The target is the molybdopterin synthase sulfur carrier subunit from Planctomycetota.

Target sequence: MSDVRNIVRVQLFAAARDIAGREVVELEIVRPTEIATLRKQLLEMVPGLQPLANALLWAVNNEYVRDDRVVGPSDAVACFPPVSGG

Starting nanobody, numbered sequentially along the chain: QVQLVESGGGLVQAGGSLRLSCAASGNLSPIRITGWYRQTPGSQRELVATIVRVGNTYAGNTNYVDSVKGRFTISGDNAKNTVYLQMSSLKPEDTAVYYCNLLELDILRGGEYDYWGQGTQVTVSS

A model of the two together, with the target as the first chain:
């Protein structure tokens, strides 16, 4: 059985959005995928985020999550730094 | 709309303690970053500490500027929608106006909403 490729839409906020130059980054997955993997994909697509990498926070469906949370295309995924604007 | 009310500032001797409070009211979103900032005349606002709340949980994700680590503690009270900054071992260098900031994130629409309190003066005498 072949895998069907799916898109996880990652909403970016604050400095993460500004660095990426866009509000959403679309990440392709082939199966339900851990946040740890999506973080790596995001950093490959947006290298400018590397200095913030270990500080970025992730929320799924309005829940704070850790790197082992598994997500799919129907999940609302957000990524943002732990600091407010100025 | 969200309103922030700061309290707890005042005059204190060096080595003393104060607790600042930031009470939030209005329609609060489930993803919030609350921060304390401070400012002296002629300078830009400096971040002091942040705490993150997602849903009904403060995630335990706190951050501090190096100059206050070990002396200041940020915490939240979900029932009161209030964030505190416990300041201990105060130094004259901590003298500033302290501002509460609330950043709310709308994950569905992608919007950010940034709210500031009016500021509360903290003065530490030598």
């Amino acid at each position: 059985m072949s895998d069907v490729r799916n898109i996880v839409r990652v909403q970016l906020f604050a400095a993460a959005r500004d660095i990426a130059g866009r509000e959403v980054v679309e990440l392709e997955i082939v199966r339900p995928t851990e946040i740890a993997t999506l973080r790596k994909q995001l950093l490959e697509m947006v290298p400018g985020l590397q200095p913030l990498a270990n500080a970025l926070l992730w929320a799924v469906n309005n829940e704070y999550v850790r790197d082992d949370r598994v997500v799919g295309p129907s999940d609302a995924v957000a990524c943002f730094p732990p600091v407010s604007g100025g | 709309q969200v309103q922030l009310v700061e309290s707890g500032g005042g005059l204190v001797q060096a080595g003393g303690s104060l607790r600042l409070s930031c009470a939030a009211s209005g329609n609060l979103s489930p993803i919030r970053i609350t921060g304390w900032y401070r400012q002296t005349p002629g300078s830009q606002r400096e971040l002091v500490a942040t705490i993150v709340r997602v849903g009904n949980t403060y995630a335990g994700n706190t951050n501090y500027v190096d100059s206050v680590k070990g002396r200041f503690t940020i915490s939240g009270d979900n029932a009161k929608n209030t964030v505190y900054l416990q300041m201990s071992s105060l130094k004259p260098e901590d003298t500033a106006v302290y501002y509460c900031n609330l950043l709310e994130l709308d994950i569905l629409r992608g919007g950010e909403y940034d709210y500031w309190g009016q500021g509360t003066q903290v003065t530490v005498s030598s």

All structures and binding changes here are computed rather than measured, and reflect how favorably a prediction judges each mutant's interface.

The first mutant, T50I in CDR2, leaves predicted binding unchanged. The threonine forms a hydrogen bond with the backbone of target P82, whereas isoleucine, which has no hydroxyl, rests against target P82 and V83. Hydrogen bonds from binder Y37 to the target backbone and from binder N61 to target Y64 also disappear. The added nonpolar contact may roughly offset these losses, and the starting design remains the parent.

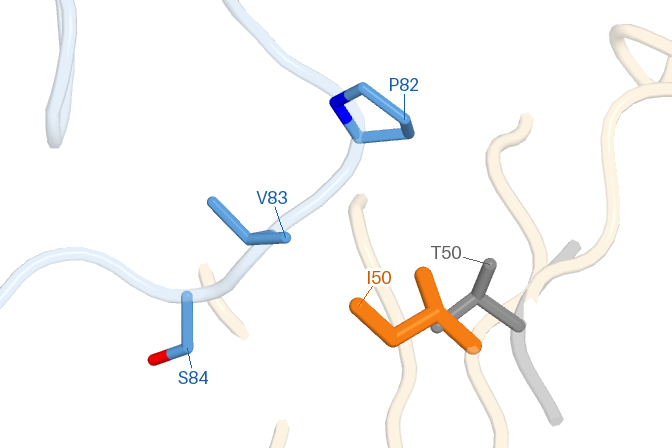
T50I beside target P82, V83 and S84, with the old side chain in gray, the new one in orange and target residues in blue. These views use one predicted model apiece and draw its polar contacts as dashes; the text counts only contacts that most of the models share.

P30S/D106W, which alters CDR1 and CDR3 together, is predicted to be tolerated. Serine lies against target N62 much as proline does. At position 106, the aspartate only grazes target F13, and the tryptophan does little more, brushing target Q11 and F13. With no clear gain, neither mutation is kept.

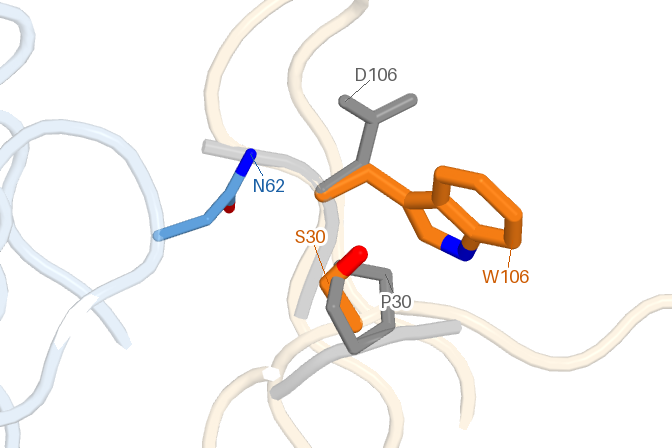
P30S/D106W, shown with target N62.

With G110R in CDR3, predicted affinity rises. Glycine hardly reaches target Q11 and F13, while the long arginine side chain settles against Q11. The neighboring stretch of the loop also engages: binder D106 and the backbone of I107 form hydrogen bonds with target N62, and I107 gains contact with target A59. A few contacts are lost elsewhere, including those with target G85 and G86, so the benefit may come from a better seated CDR3 as much as from the arginine itself. This mutant becomes the parent.

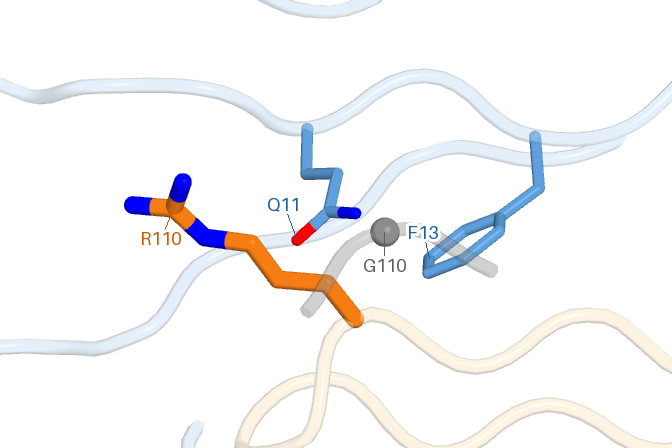
G110R next to target Q11 and F13.

The framework mutation N101T makes no appreciable difference to predicted binding. The shorter threonine gives up the asparagine's hydrogen bond to target S84 and scarcely meets that residue, while binder L47 picks up contact with target V83. That hydrogen bond seems dispensable here, but the parent keeps N101.

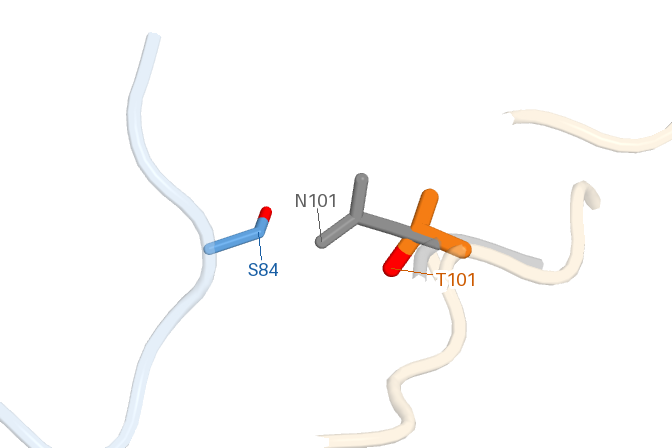
N101T near target S84.

Predicted affinity falls sharply for I33V/D106G. In the parent, I33 of CDR1 sits against target F80, P82 and V83, and D106 forms a hydrogen bond with target N62. The mutant cannot be placed reliably on the target, so its contacts are unknown. Glycine removes the bonding side chain and could loosen CDR3, although this pair alone cannot show which mutation is responsible. It is discarded.

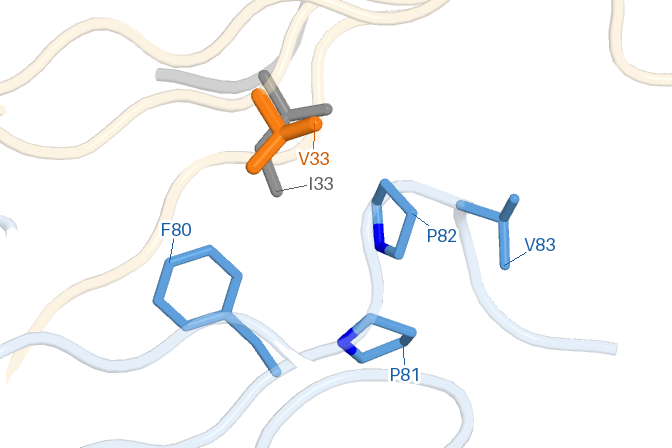
I33V with target F80, P81, P82 and V83.

I31F, in CDR1, is predicted to be damaging. The isoleucine leans on target F80, and with phenylalanine in its place the modelled binding arrangement becomes uncertain. Both side chains are hydrophobic, so the difficulty may be fitting a larger, rigid ring into this spot. I31 stays.

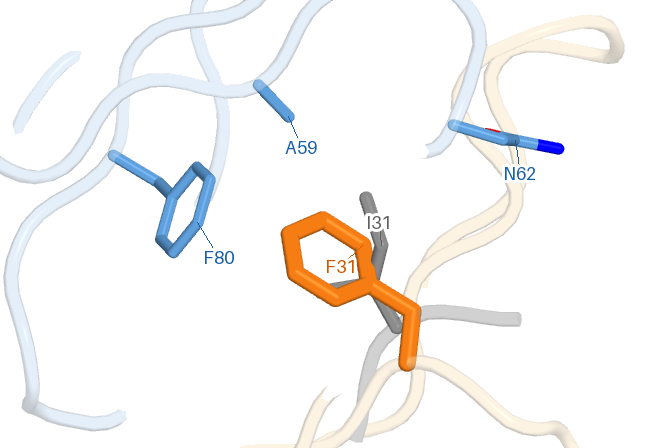
I31F among target A59, N62 and F80.

The CDR3 double mutant D106V/I107N has greatly reduced predicted binding. The parent's I107 lies against target A59, N62, A76 and A78, while its backbone and the D106 side chain both bond to N62. No dependable complex emerges for the mutant. Valine cannot supply the aspartate's hydrogen bond, and asparagine brings a polar amide to an alanine-rich patch, so either could contribute. The parent is retained.

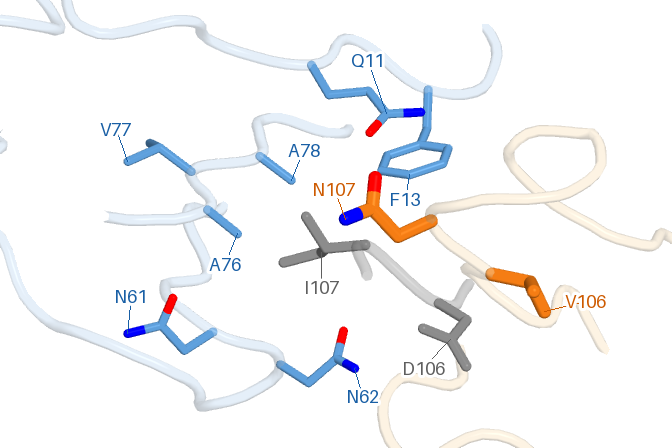
D106V/I107N overlaid on the parent's pose, with target residues including N62, A76 and A78.

When I107K is tried alone, predicted affinity drops steeply. The mutant has no well-defined position on the target, which shows that changing residue 107 is enough to upset the modelled complex. The methyl groups of target A59, A76 and A78 suit isoleucine, but would offer a long, charged lysine little in return for leaving water. The mutation is dropped.

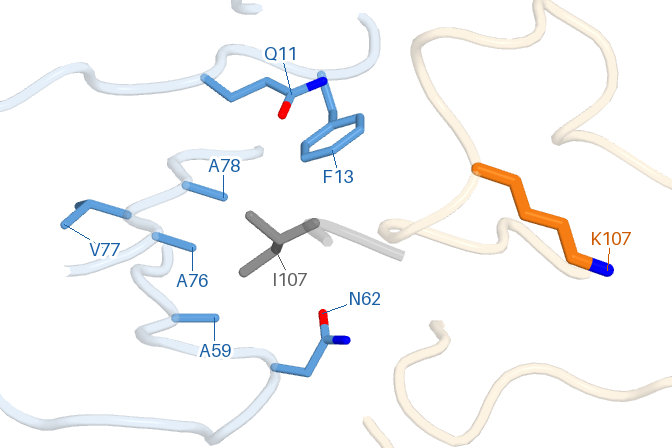
I107K superimposed on the parent's pose, near target A59, N62, A76 and A78.

I33V/V54W greatly improves predicted binding. In CDR2, V54 touches target E63 and Y64, and tryptophan keeps both while extending to target A59 and F80. In CDR1, valine at 33 holds on to target F80 and P82 but no longer reaches V83. Among other shifts, binder I31 gains contact with target N62, and binder N101 loses its hydrogen bond to target S84. The broad indole ring covering more hydrophobic surface is a plausible source of the gain, though neither mutation is tested alone. Both pass into the new parent. Since I33V is acceptable here, D106G becomes the likelier cause of the earlier I33V/D106G loss.

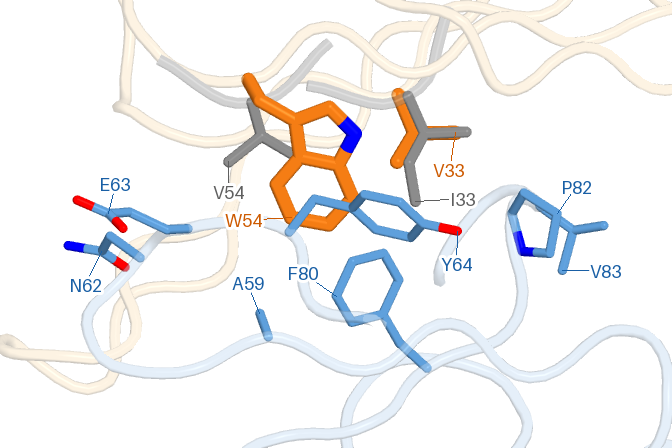
I33V/V54W with target A59, E63, Y64, F80, P82 and V83.

Predicted binding holds steady with D114E in CDR3. The aspartate forms hydrogen bonds with the backbone of target G85 and G86, at the very end of the chain. Glutamate keeps the bond to G85 only, and binder N101 loses its contact with target S84. The target's tail appears to accommodate either length of acidic side chain, and D114 is left in place.

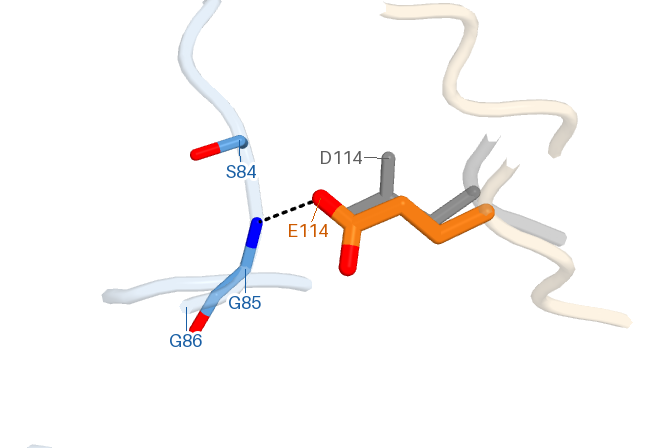
D114E alongside target S84, G85 and G86.

D106M/L108I, also in CDR3, is predicted to be severely damaging. L108 only skims target N61, N62 and A76, whereas D106 makes a hydrogen bond to N62 that methionine is poorly equipped to replace. The mutant's placement is too uncertain to inspect. Loss of that bond is a reasonable suspect, but a β-branched residue at 108 might also distort the loop. Neither mutation is carried forward.

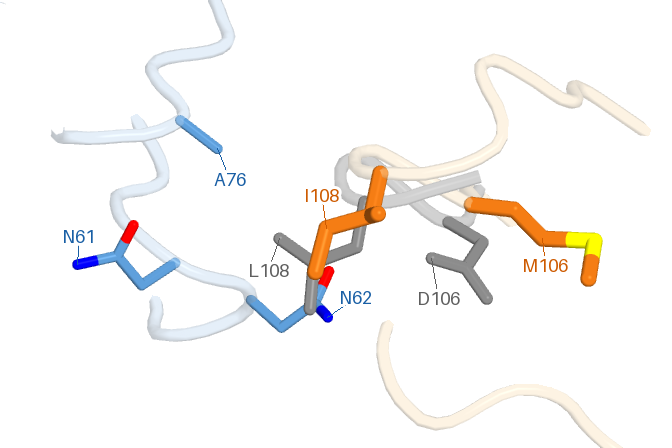
D106M/L108I near target N61, N62 and A76.

Combining I31V in CDR1 with I107M in CDR3 makes predicted affinity fall a long way. In the parent, I31 contacts target N62 and F80, and I107 fits against target F13, A59, N62, A76 and A78, with its backbone bonded to Q11 and N62. The mutant yields no trustworthy arrangement. A shorter side chain at 31 or a longer, more flexible one at 107 could spoil the fit, and their effects cannot be separated. The parent stands.

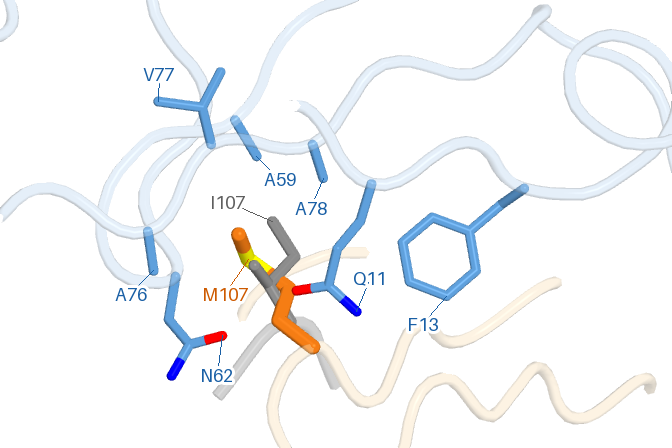
I107M with target F13, A59, N62, A76 and A78.

I107V is predicted to be advantageous. Valine preserves the backbone hydrogen bond to target N62 and the contacts with N62, A76 and A78, but gives up target F13, A59 and the bond to Q11. Meanwhile binder W54 gains contact with target L57. The contacts alone do not readily explain the improvement. Perhaps a smaller side chain that is still nonpolar and β-branched lets the loops settle more comfortably. V107 joins the parent.

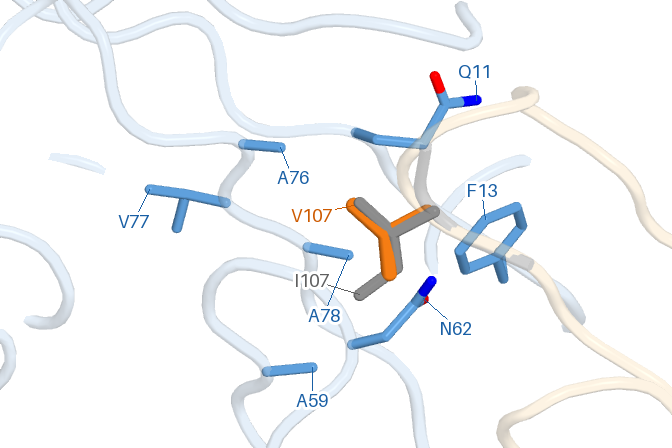
I107V amid target Q11, F13, A59, N62, A76 and A78.

For L105F in CDR3, predicted binding is strongly reduced. Leucine nestles against target F13 and F80, and phenylalanine touches both as well as A14. Farther off, binder Y37 and N101 lose their packing against target S84, and binder N61 parts from target L57, although D114 gains a hydrogen bond to S84. The bulkier ring may shift the whole nanobody, so that an extra local contact comes at the expense of the wider fit. L105 is kept.

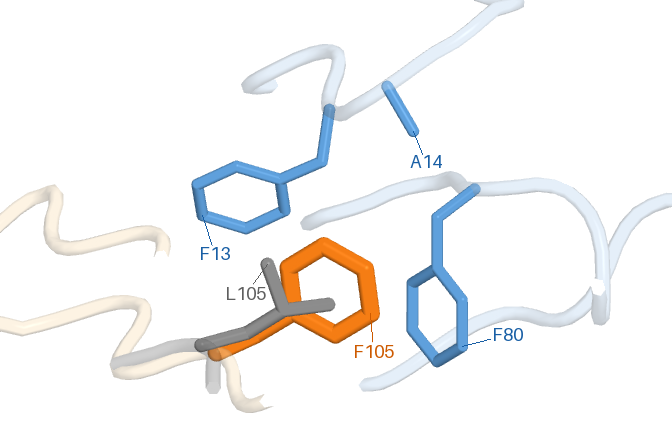
L105F beside target F13, A14 and F80.

D106W, now on its own, causes a large fall in predicted affinity. Tryptophan only brushes target Q11 and F13, and the aspartate's hydrogen bond to target N62 is gone. Binder V107 also loses both its backbone bond and its packing with N62. The same mutation is tolerated alongside P30S in the starting design, where D106 has no such bond to lose, which suggests that the aspartate matters once CDR3 has engaged N62. The parent keeps it.

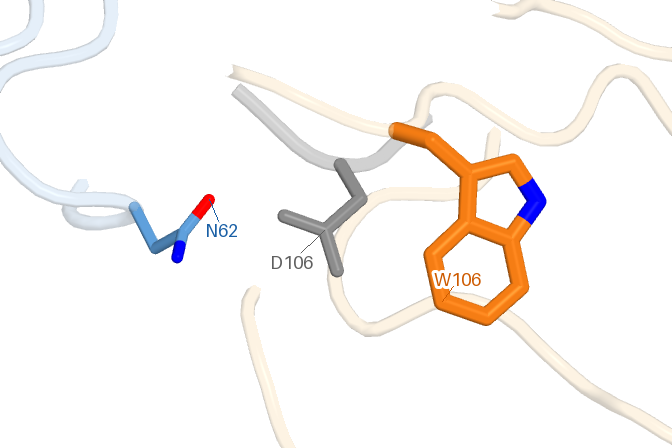
D106W, shown with target N62.

V107T/L108G reduces predicted binding. Threonine is close to valine in shape, retains its contacts and adds hydrogen bonds to the side chain and backbone of target N62. Glycine at 108 loses the leucine's light touch on the target. The new bonds may not repay the cost of burying a hydroxyl beside target A76 and A78, or glycine may make the loop too mobile. The pair is set aside.

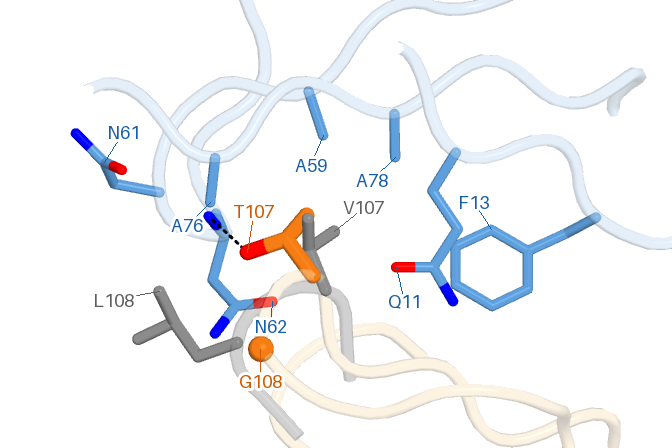
V107T/L108G near target N61, N62, A76 and A78.

Predicted affinity declines with W54Y/R110N. Tyrosine still meets target E63, Y64 and F80, but not L57 or A59. Asparagine at 110 maintains contact with target Q11 and removes a positive charge close to target R9, which might be expected to help. Binder Y37, N101 and W116 also lose their packing against target S84. The smaller ring's reduced coverage could explain the result, though the pairing leaves this open, and both parent residues stay.

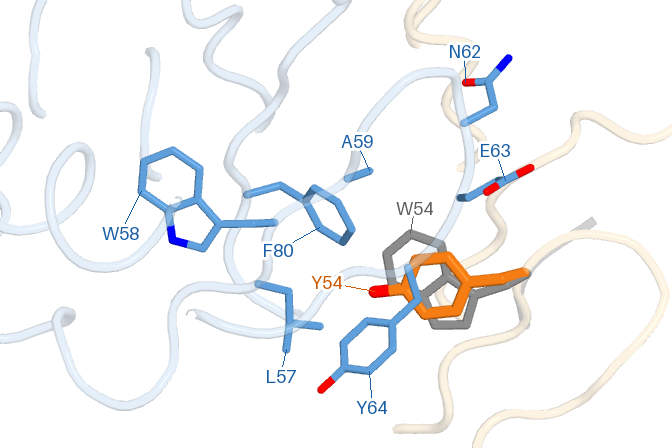
W54Y with target L57, A59, E63, Y64 and F80.

The CDR2 mutation V52P is predicted to be highly damaging. Valine makes only glancing contact with target L57 and P82, while proline presses against L57 and Y64. Binder I31 and R32 also gain contacts with Y64, but W54 comes away from target L57 and A59, and P30 from target N62. Proline restricts the backbone and lacks an amide hydrogen, so it probably reshapes the loop that presents W54. It is not adopted.

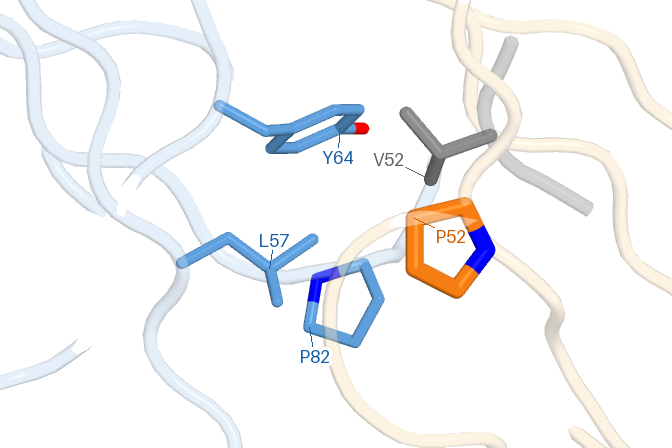
V52P next to target L57, Y64 and P82.

With the framework mutation N101I, predicted binding is reduced. The asparagine rests against target S84, whereas isoleucine makes no consistent contact with the target, and binder W116 also loses touch with S84. Given that threonine is tolerated in an earlier parent, this site may prefer a small polar residue to a larger hydrophobic one. N101 remains.

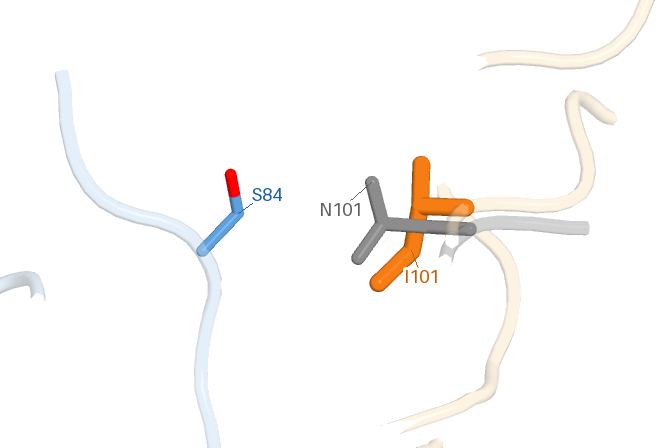
N101I near target S84.

The best design overall is I33V/V54W/I107V/G110R, with predicted binding greatly improved over the starting nanobody and a confidently modelled interface.

Final sequence: QVQLVESGGGLVQAGGSLRLSCAASGNLSPIRVTGWYRQTPGSQRELVATIVRWGNTYAGNTNYVDSVKGRFTISGDNAKNTVYLQMSSLKPEDTAVYYCNLLELDVLRRGEYDYWGQGTQVTVSS

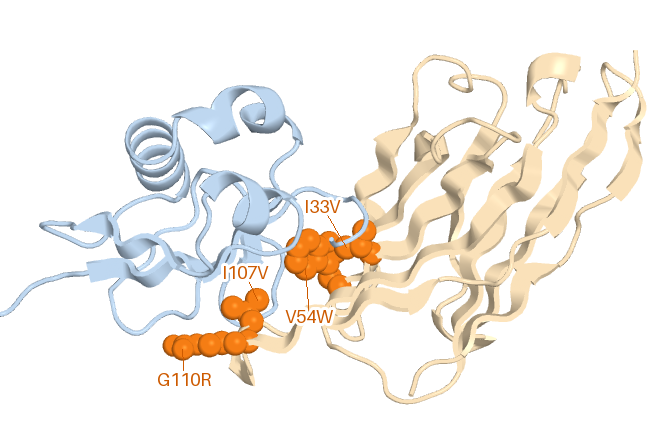
The whole final complex, with the target in pale blue, the binder in pale orange and the side chains that differ from the start as orange spheres.

The predictions favor a binder that covers the hydrophobic surface around target F80 with carefully sized side chains. At binder position 54 that means a large aromatic residue, with tryptophan spanning target L57, A59, E63, Y64 and F80. Aliphatic residues are favored around it: isoleucine at 31 against target N62 and F80, leucine at 105 against target F13 and F80, and valine at 33, in the company of W54, against target P82.

In CDR3, the preferred arrangement grips target N62 through the side chain of D106 and the backbone of residue 107, where a compact, nonpolar valine faces target A76 and A78. Arginine is favored over glycine at 110, next to target Q11. Binder E112 forms a salt bridge with target R17 and binder Y37 bonds to target S84 in both the starting and final designs, although neither is tested by mutation. Near the target's tail, conservative polar changes at binder positions 101 and 114 are predicted to be tolerated.

The predictions argue against phenylalanine at 31 or 105, proline at 52, isoleucine at 101, lysine and probably other polar residues at 107, and replacing D106 once it bonds to target N62. They favor added contact where it leaves the rest of the interface well seated.